The target, an IrrE N-terminal-like domain-containing protein from Ligilactobacillus: MNDAITWLCAYAFDRNINVTLDKLSFSTDVPSCMFGRSIIINTNWKNQNELPFIIAHEIGHVLNEDEGKLYYSTSTAHSKFETAANERAIDLLLEYCDHEDFLPNNYIDFMELYGIPRYVEEKVKKCFMRVQLEIHSGY

The starting nanobody, numbered sequentially along its chain: QVQLQESGGGLVQPGGSLRLSCAASGSITSNNAVGWYRQAPGKQREPVAISVSERYTEYAEPVKGRFTISRDNAQNKVYLQMNSLKPEDTAVYYCWLPDFRRDTESWGQGTQVTVSS

The two are predicted to dock like this:
Amino acid sequence: MNDAITWLCAYAFDRNINVTLDKLSFSTDVPSCMFGRSIIINTNWKNQNELPFIIAHEIGHVLNEDEGKLYYSTSTAHSKFETAANERAIDLLLEYCDHEDFLPNNYIDFMELYGIPRYVEEKVKKCFMRVQLEIHSGY
Amino acid sequence: QVQLQESGGGLVQPGGSLRLSCAASGSITSNNAVGWYRQAPGKQREPVAISVSERYTEYAEPVKGRFTISRDNAQNKVYLQMNSLKPEDTAVYYCWLPDFRRDTESWGQGTQVTVSS
């Protein structure tokens, strides 16, 4: 598999999540978003390398809502909601790596490959090292 | 924080039309998403329509073809044109202004729409 974005779109399709990839309707600084079961992805985004994580993040929002992790209007509740979506996105990208039978050598390379922003680094480190230990243990 | 105030709700017969307005106290730019949610008694708040940018709109399936979201950024207003109204459309309609860059959002107080014969 040579395209994480293609895999993520197929993953979403299998779960009845509508994915729209649109470049012409958006300026470079319009964030991608989720609306109901639709994710709307700005492919004119200023940092193109971030697109795999952005897509995984929006899928994460839909999946979390399916499990009853409801979105609240306070900034504190909203921050927890965004944090949960980031965790889901990291797990989904690790699932993609397993699908490709390829795990980057370290969590920094993983972050660079999928455009994962630095503010989630600690969560990535935990998730990546857990998976890395599981693979290397062989059991 | 931007304040939002809805207006235009009311009682209407099935098949009728209403136009909801939402006035924002702050600037709505072409790059801001704006939208409408609704909540019927005893139900969760559900999505209705979103304008992600001036060039992109999305609608919930129950309202596709009947409702149209629009915006007037110069006047800091968002509109929801509701046609062919059904009793199932009865709800409090909320204007919604997310700020995805700051992970915050603003909601209006809501306006009641009642569709009844």

The site centred on target strands bearing T20, D22, C33, F35, S38 and I40, and a loop from S25 to P31. The nanobody's CDR2 lay across the strands and F26, with CDR1 and CDR3 alongside. All structures and outcomes here were computed, and none was confirmed by experiment.

The first mutant, I50L+E58V, changed two CDR2 residues resting on target F35, with E58 also hydrogen-bonding to target S38. It was predicted to be strongly deleterious. No reliable pose emerged. Valine cannot make that hydrogen bond, although the leucine may also have contributed.

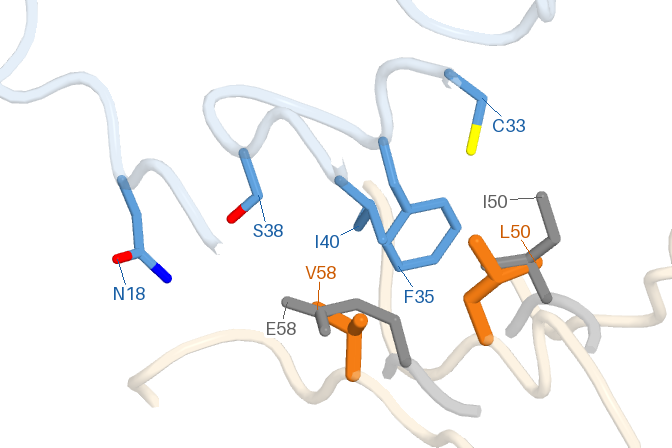
I50L+E58V near target F35, S38 and I40, with old side chains gray, new ones orange and target residues blue. Throughout, dashed lines are the polar contacts of just the one model drawn; the text counts only contacts that most of the models share.

Y56N+E105M replaced a CDR2 tyrosine covering target T20, S25, F26 and I40, and a CDR3 glutamate against target Y71. The modelled interaction became much weaker, with no dependable placement. Small, polar asparagine probably covered that largely nonpolar patch poorly.

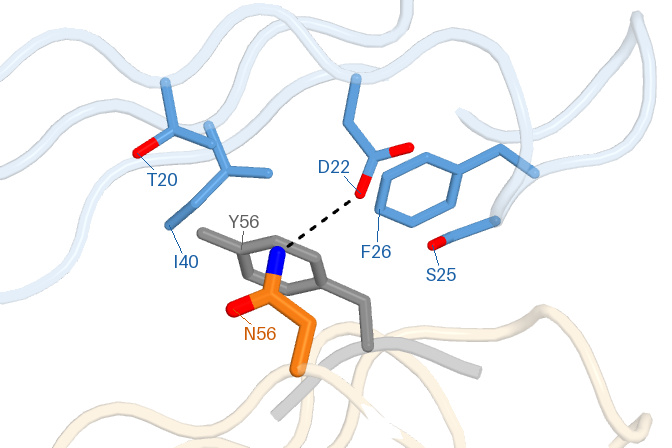
Y56N beside target T20, S25, F26 and I40.

In S53R+E58R, CDR2 lost a serine that touched target F26 and hydrogen-bonded to the S25 backbone, plus the glutamate bonded to target S38. Predicted binding fell sharply. The complex could not be modelled with confidence, perhaps because long, positive arginines could not reproduce those polar contacts.

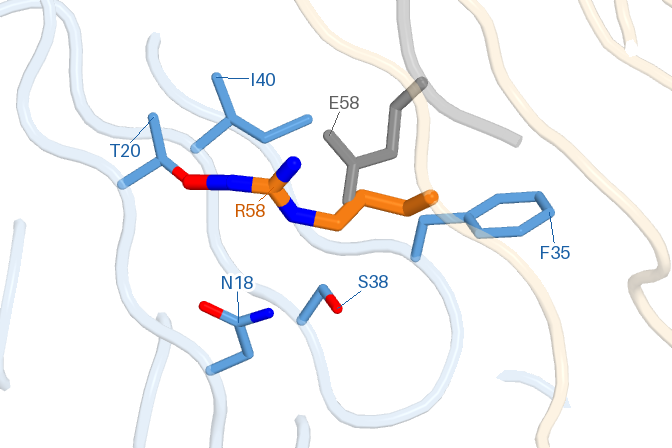
E58R beside target F35, S38 and I40.

I50P+D103T altered the isoleucine on target F35 and a CDR3 aspartate lying against target H78 and the like-charged E82. This was predicted to impair binding severely, and the pose was uncertain. Any relief of repulsion may have been outweighed by proline distorting CDR2.

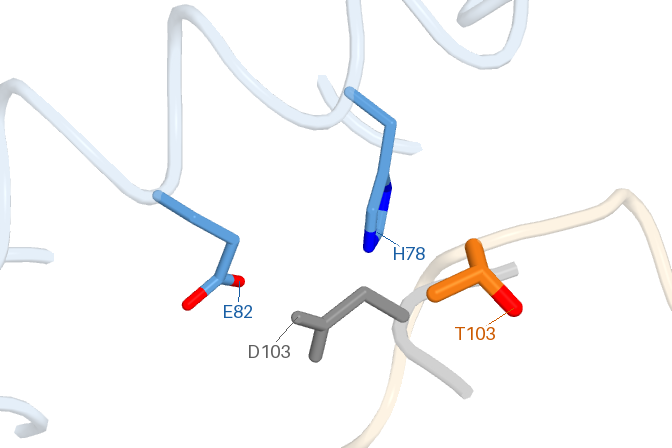
D103T beside target H78 and E82.

R55P+Y56R changed CDR2 neighbours, the arginine touching target S25 and the tyrosine spanning the F26 and I40 patch. The prediction was again strongly deleterious, without a trustworthy pose. A constrained backbone or a charge on nonpolar surface could each have been responsible.

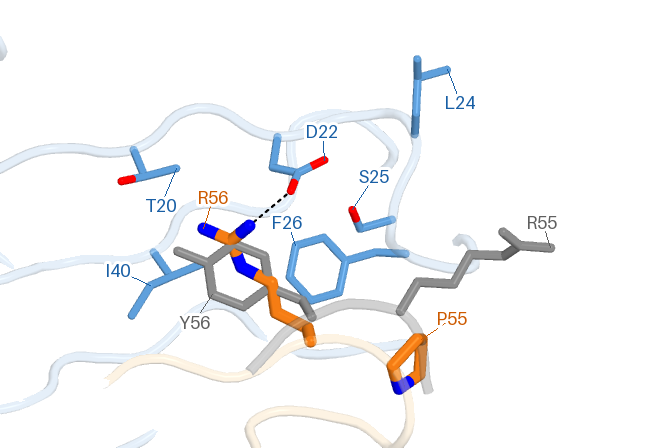
R55P+Y56R near target D22, S25, F26 and I40.

Y56I+P98I paired a change at that same tyrosine with one at a CDR3 proline lacking any stable target contact. The modelled interaction became much stronger, and this mutant became the running best. I56 lay against target T20, D22, F26 and I40, while I98 reached target Y72. The nanobody shifted, bringing its P47 to target G68 and W96 to L70, while its Y37 left F35 and N31 left D29 and V30. Nonpolar packing on both flanks plausibly helped, but neither mutation was tested alone.

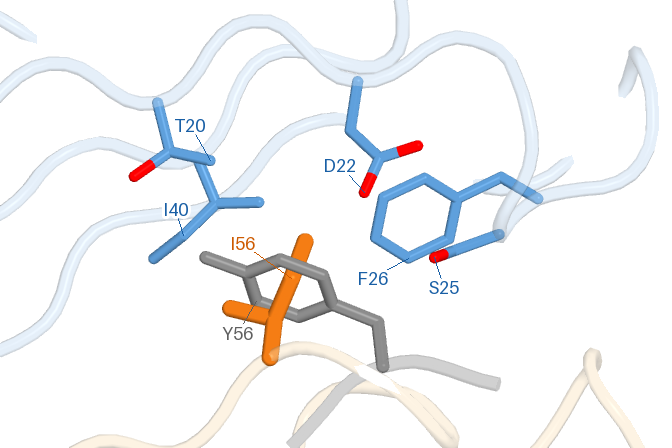
Y56I beside target T20, D22, F26 and I40.

E58I+I98P removed the glutamate, now touching target F35 and I40 as well as bonding to S38, and the isoleucine on target Y72. It was predicted to impair binding greatly. I58 retained only F35, and the restored proline made no consistent contact. Losing two anchors at once was the likely cause.

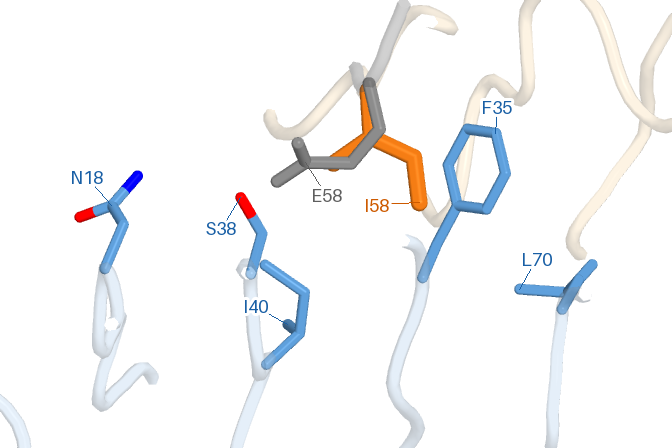
E58I beside target F35, S38 and I40.

N31M+I56M exchanged a CDR1 asparagine hydrogen-bonded to target S27 and the isoleucine on the F26 patch. The modelled interaction weakened. M31 touched target D29 without replacing the hydrogen bond, while M56 kept the same four partners in a shifted pose. The missing bond or methionine's flexibility may have been the cost.

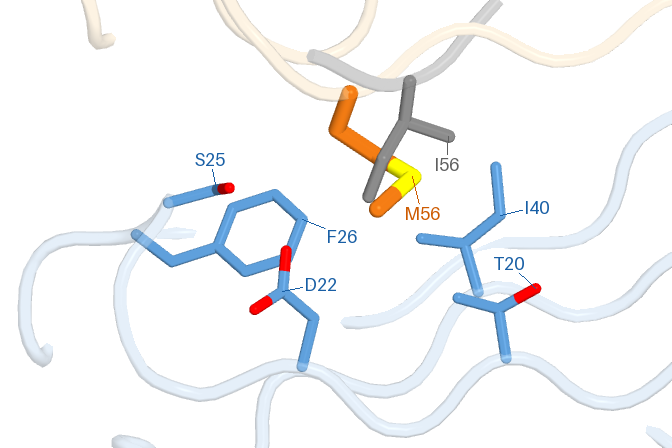
I56M beside target T20, D22, F26 and I40.

S30N+A33M enlarged two CDR1 residues that had only grazed the target, the serine near S25, S27 and V30 and the alanine near L70. The pair was predicted to be beneficial and became the running best, carrying I56 and I98 forward. N30 settled against target F26 and S27, forming a backbone-to-backbone hydrogen bond with S27, and M33 reached target C33. The nanobody's I50 moved from F35 to L70. CDR1 seemed to fill space it had previously left open.

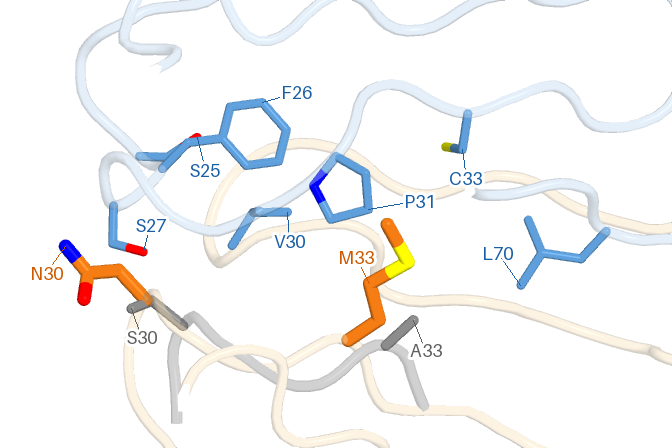
S30N+A33M near target F26, S27, C33 and L70.

M33V+R101G shortened the methionine on target C33 and removed a CDR3 arginine salt-bridged to target D29. Predicted binding dropped steeply. V33 touched target Y72 instead, glycine made no lasting contact, and the nanobody's N30 lost its hold on F26 and S27. Both reach and charge pairing probably mattered.

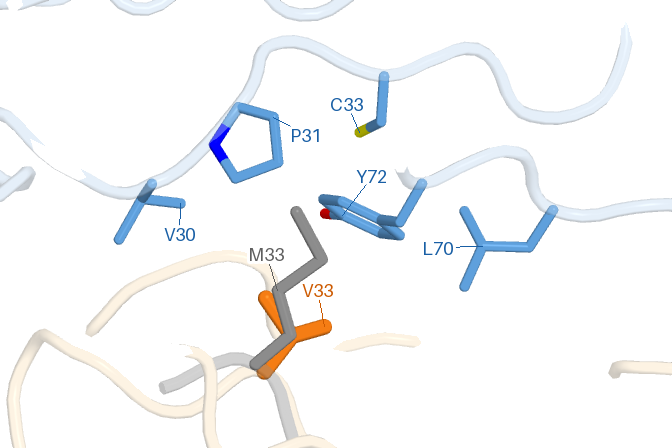
M33V near target C33, L70 and Y72.

I56Y+R101G removed that salt-bridging arginine while returning tyrosine to the position on target T20, D22, F26 and I40. It too was predicted to be strongly deleterious. Y56 hydrogen-bonded to target D22 but lost I40, and the nanobody's N30 contacts disappeared again. Two large declines sharing R101G suggested a role for the salt bridge, without isolating it.

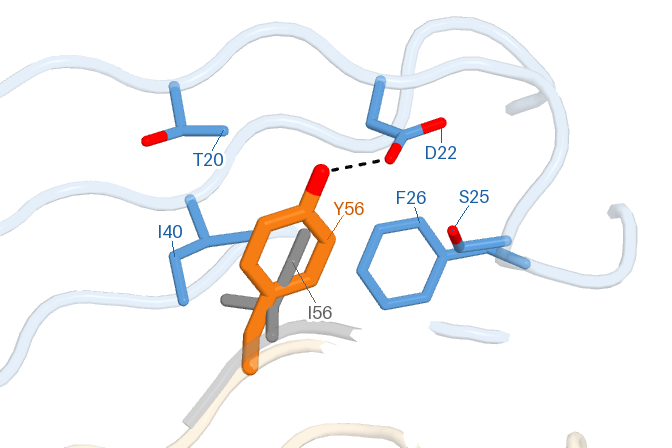
I56Y beside target T20, D22, F26 and I40.

I50N+Y59N put asparagines in place of the isoleucine on target L70 and a CDR2 tyrosine that merely brushed target F35. The modelled interaction weakened considerably. N50 lay on F35 instead, N59 remained marginal, and N30 came away from the target loop. A polar amide probably suited this hydrophobic surface poorly.

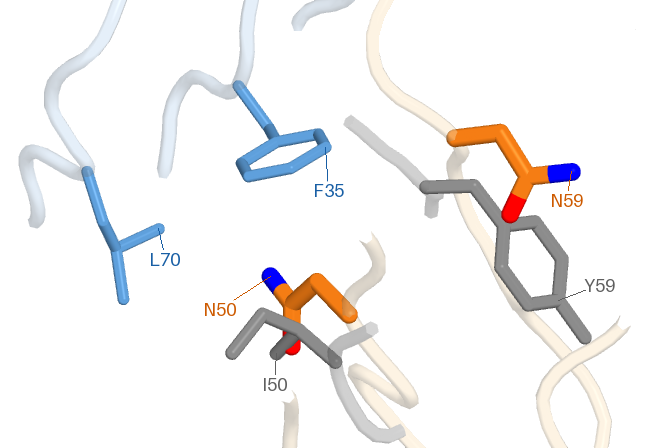
I50N+Y59N near target F35 and L70.

F100Y+E105A modified CDR3, where the phenylalanine sat against target V30, P31 and Y72 and the glutamate scarcely reached Y72. The predicted effect was severely deleterious. No credible pose remained, so contacts could not explain why an added hydroxyl and a trimmed peripheral side chain cost so much.

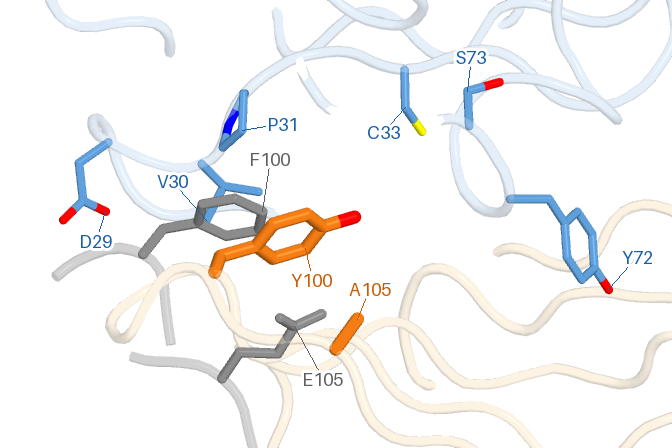
F100Y+E105A near target V30, P31 and Y72.

N30S+I56T replaced the asparagine on target F26 and S27 and the isoleucine covering T20, D22, F26 and I40. It was predicted to impair binding. S30 only skimmed the target loop, while T56 kept I40 and hydrogen-bonded to D22 but gave up T20 and F26. As with tyrosine, a bond to D22 apparently failed to offset lost packing.

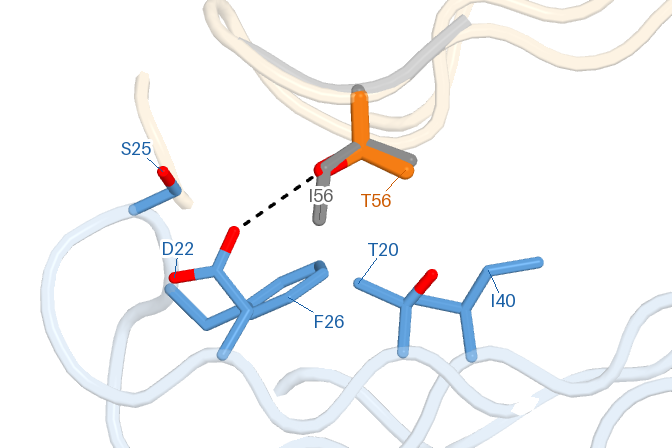
I56T beside target T20, D22, F26 and I40.

M33A+F100Y changed the methionine on target C33 and the phenylalanine on target V30, P31 and Y72. The modelled interaction got weaker. Y100 kept those partners and added L70, showing that tyrosine could be accommodated, but A33 no longer reached C33 and the nanobody's N30 lost its contacts. As with valine, a shorter residue at position 33 may have left CDR1 less well seated.

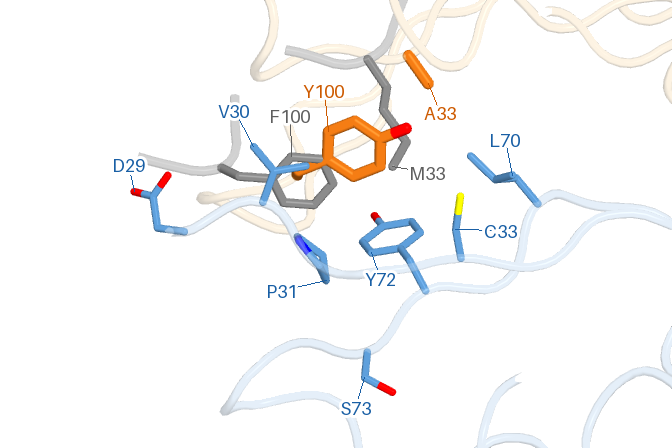
M33A+F100Y near target V30, P31, C33 and Y72.

The best design overall was S30N+A33M+Y56I+P98I, with a confidently modelled interface and far better predicted binding than the start: QVQLQESGGGLVQPGGSLRLSCAASGSITNNNMVGWYRQAPGKQREPVAISVSERITEYAEPVKGRFTISRDNAQNKVYLQMNSLKPEDTAVYYCWLIDFRRDTESWGQGTQVTVSS

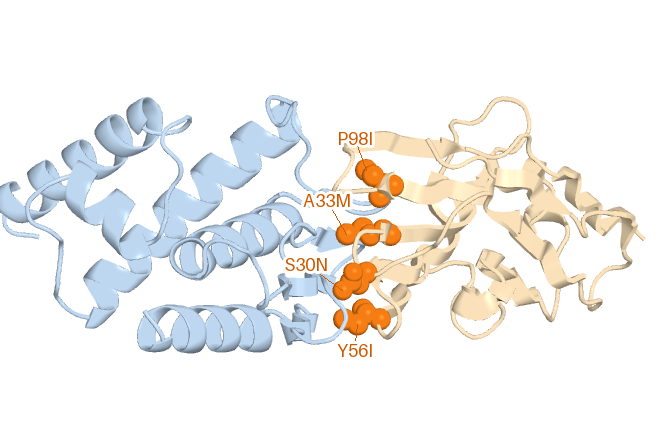
The final complex, with the target pale blue, the nanobody pale orange and side chains differing from the start as orange spheres.

The predictions favored nonpolar coverage across this site: isoleucine at nanobody position 56 over target F26 and I40, V52 and the long M33 on target C33, I50 on L70, W96 and I98 on Y72, and F100 on V30 and P31. Around these they favored specific polar partners, with N30 and N31 at target S27, S53 at S25, E58 at S38, and arginines 55 and 101 opposite D22 and D29. They disfavored mutants that put small polar residues at 50 or 56, shortened 33, placed proline in CDR2, or removed E58 or R101. Because every mutant carried two mutations, these preferences for individual positions remained inferences.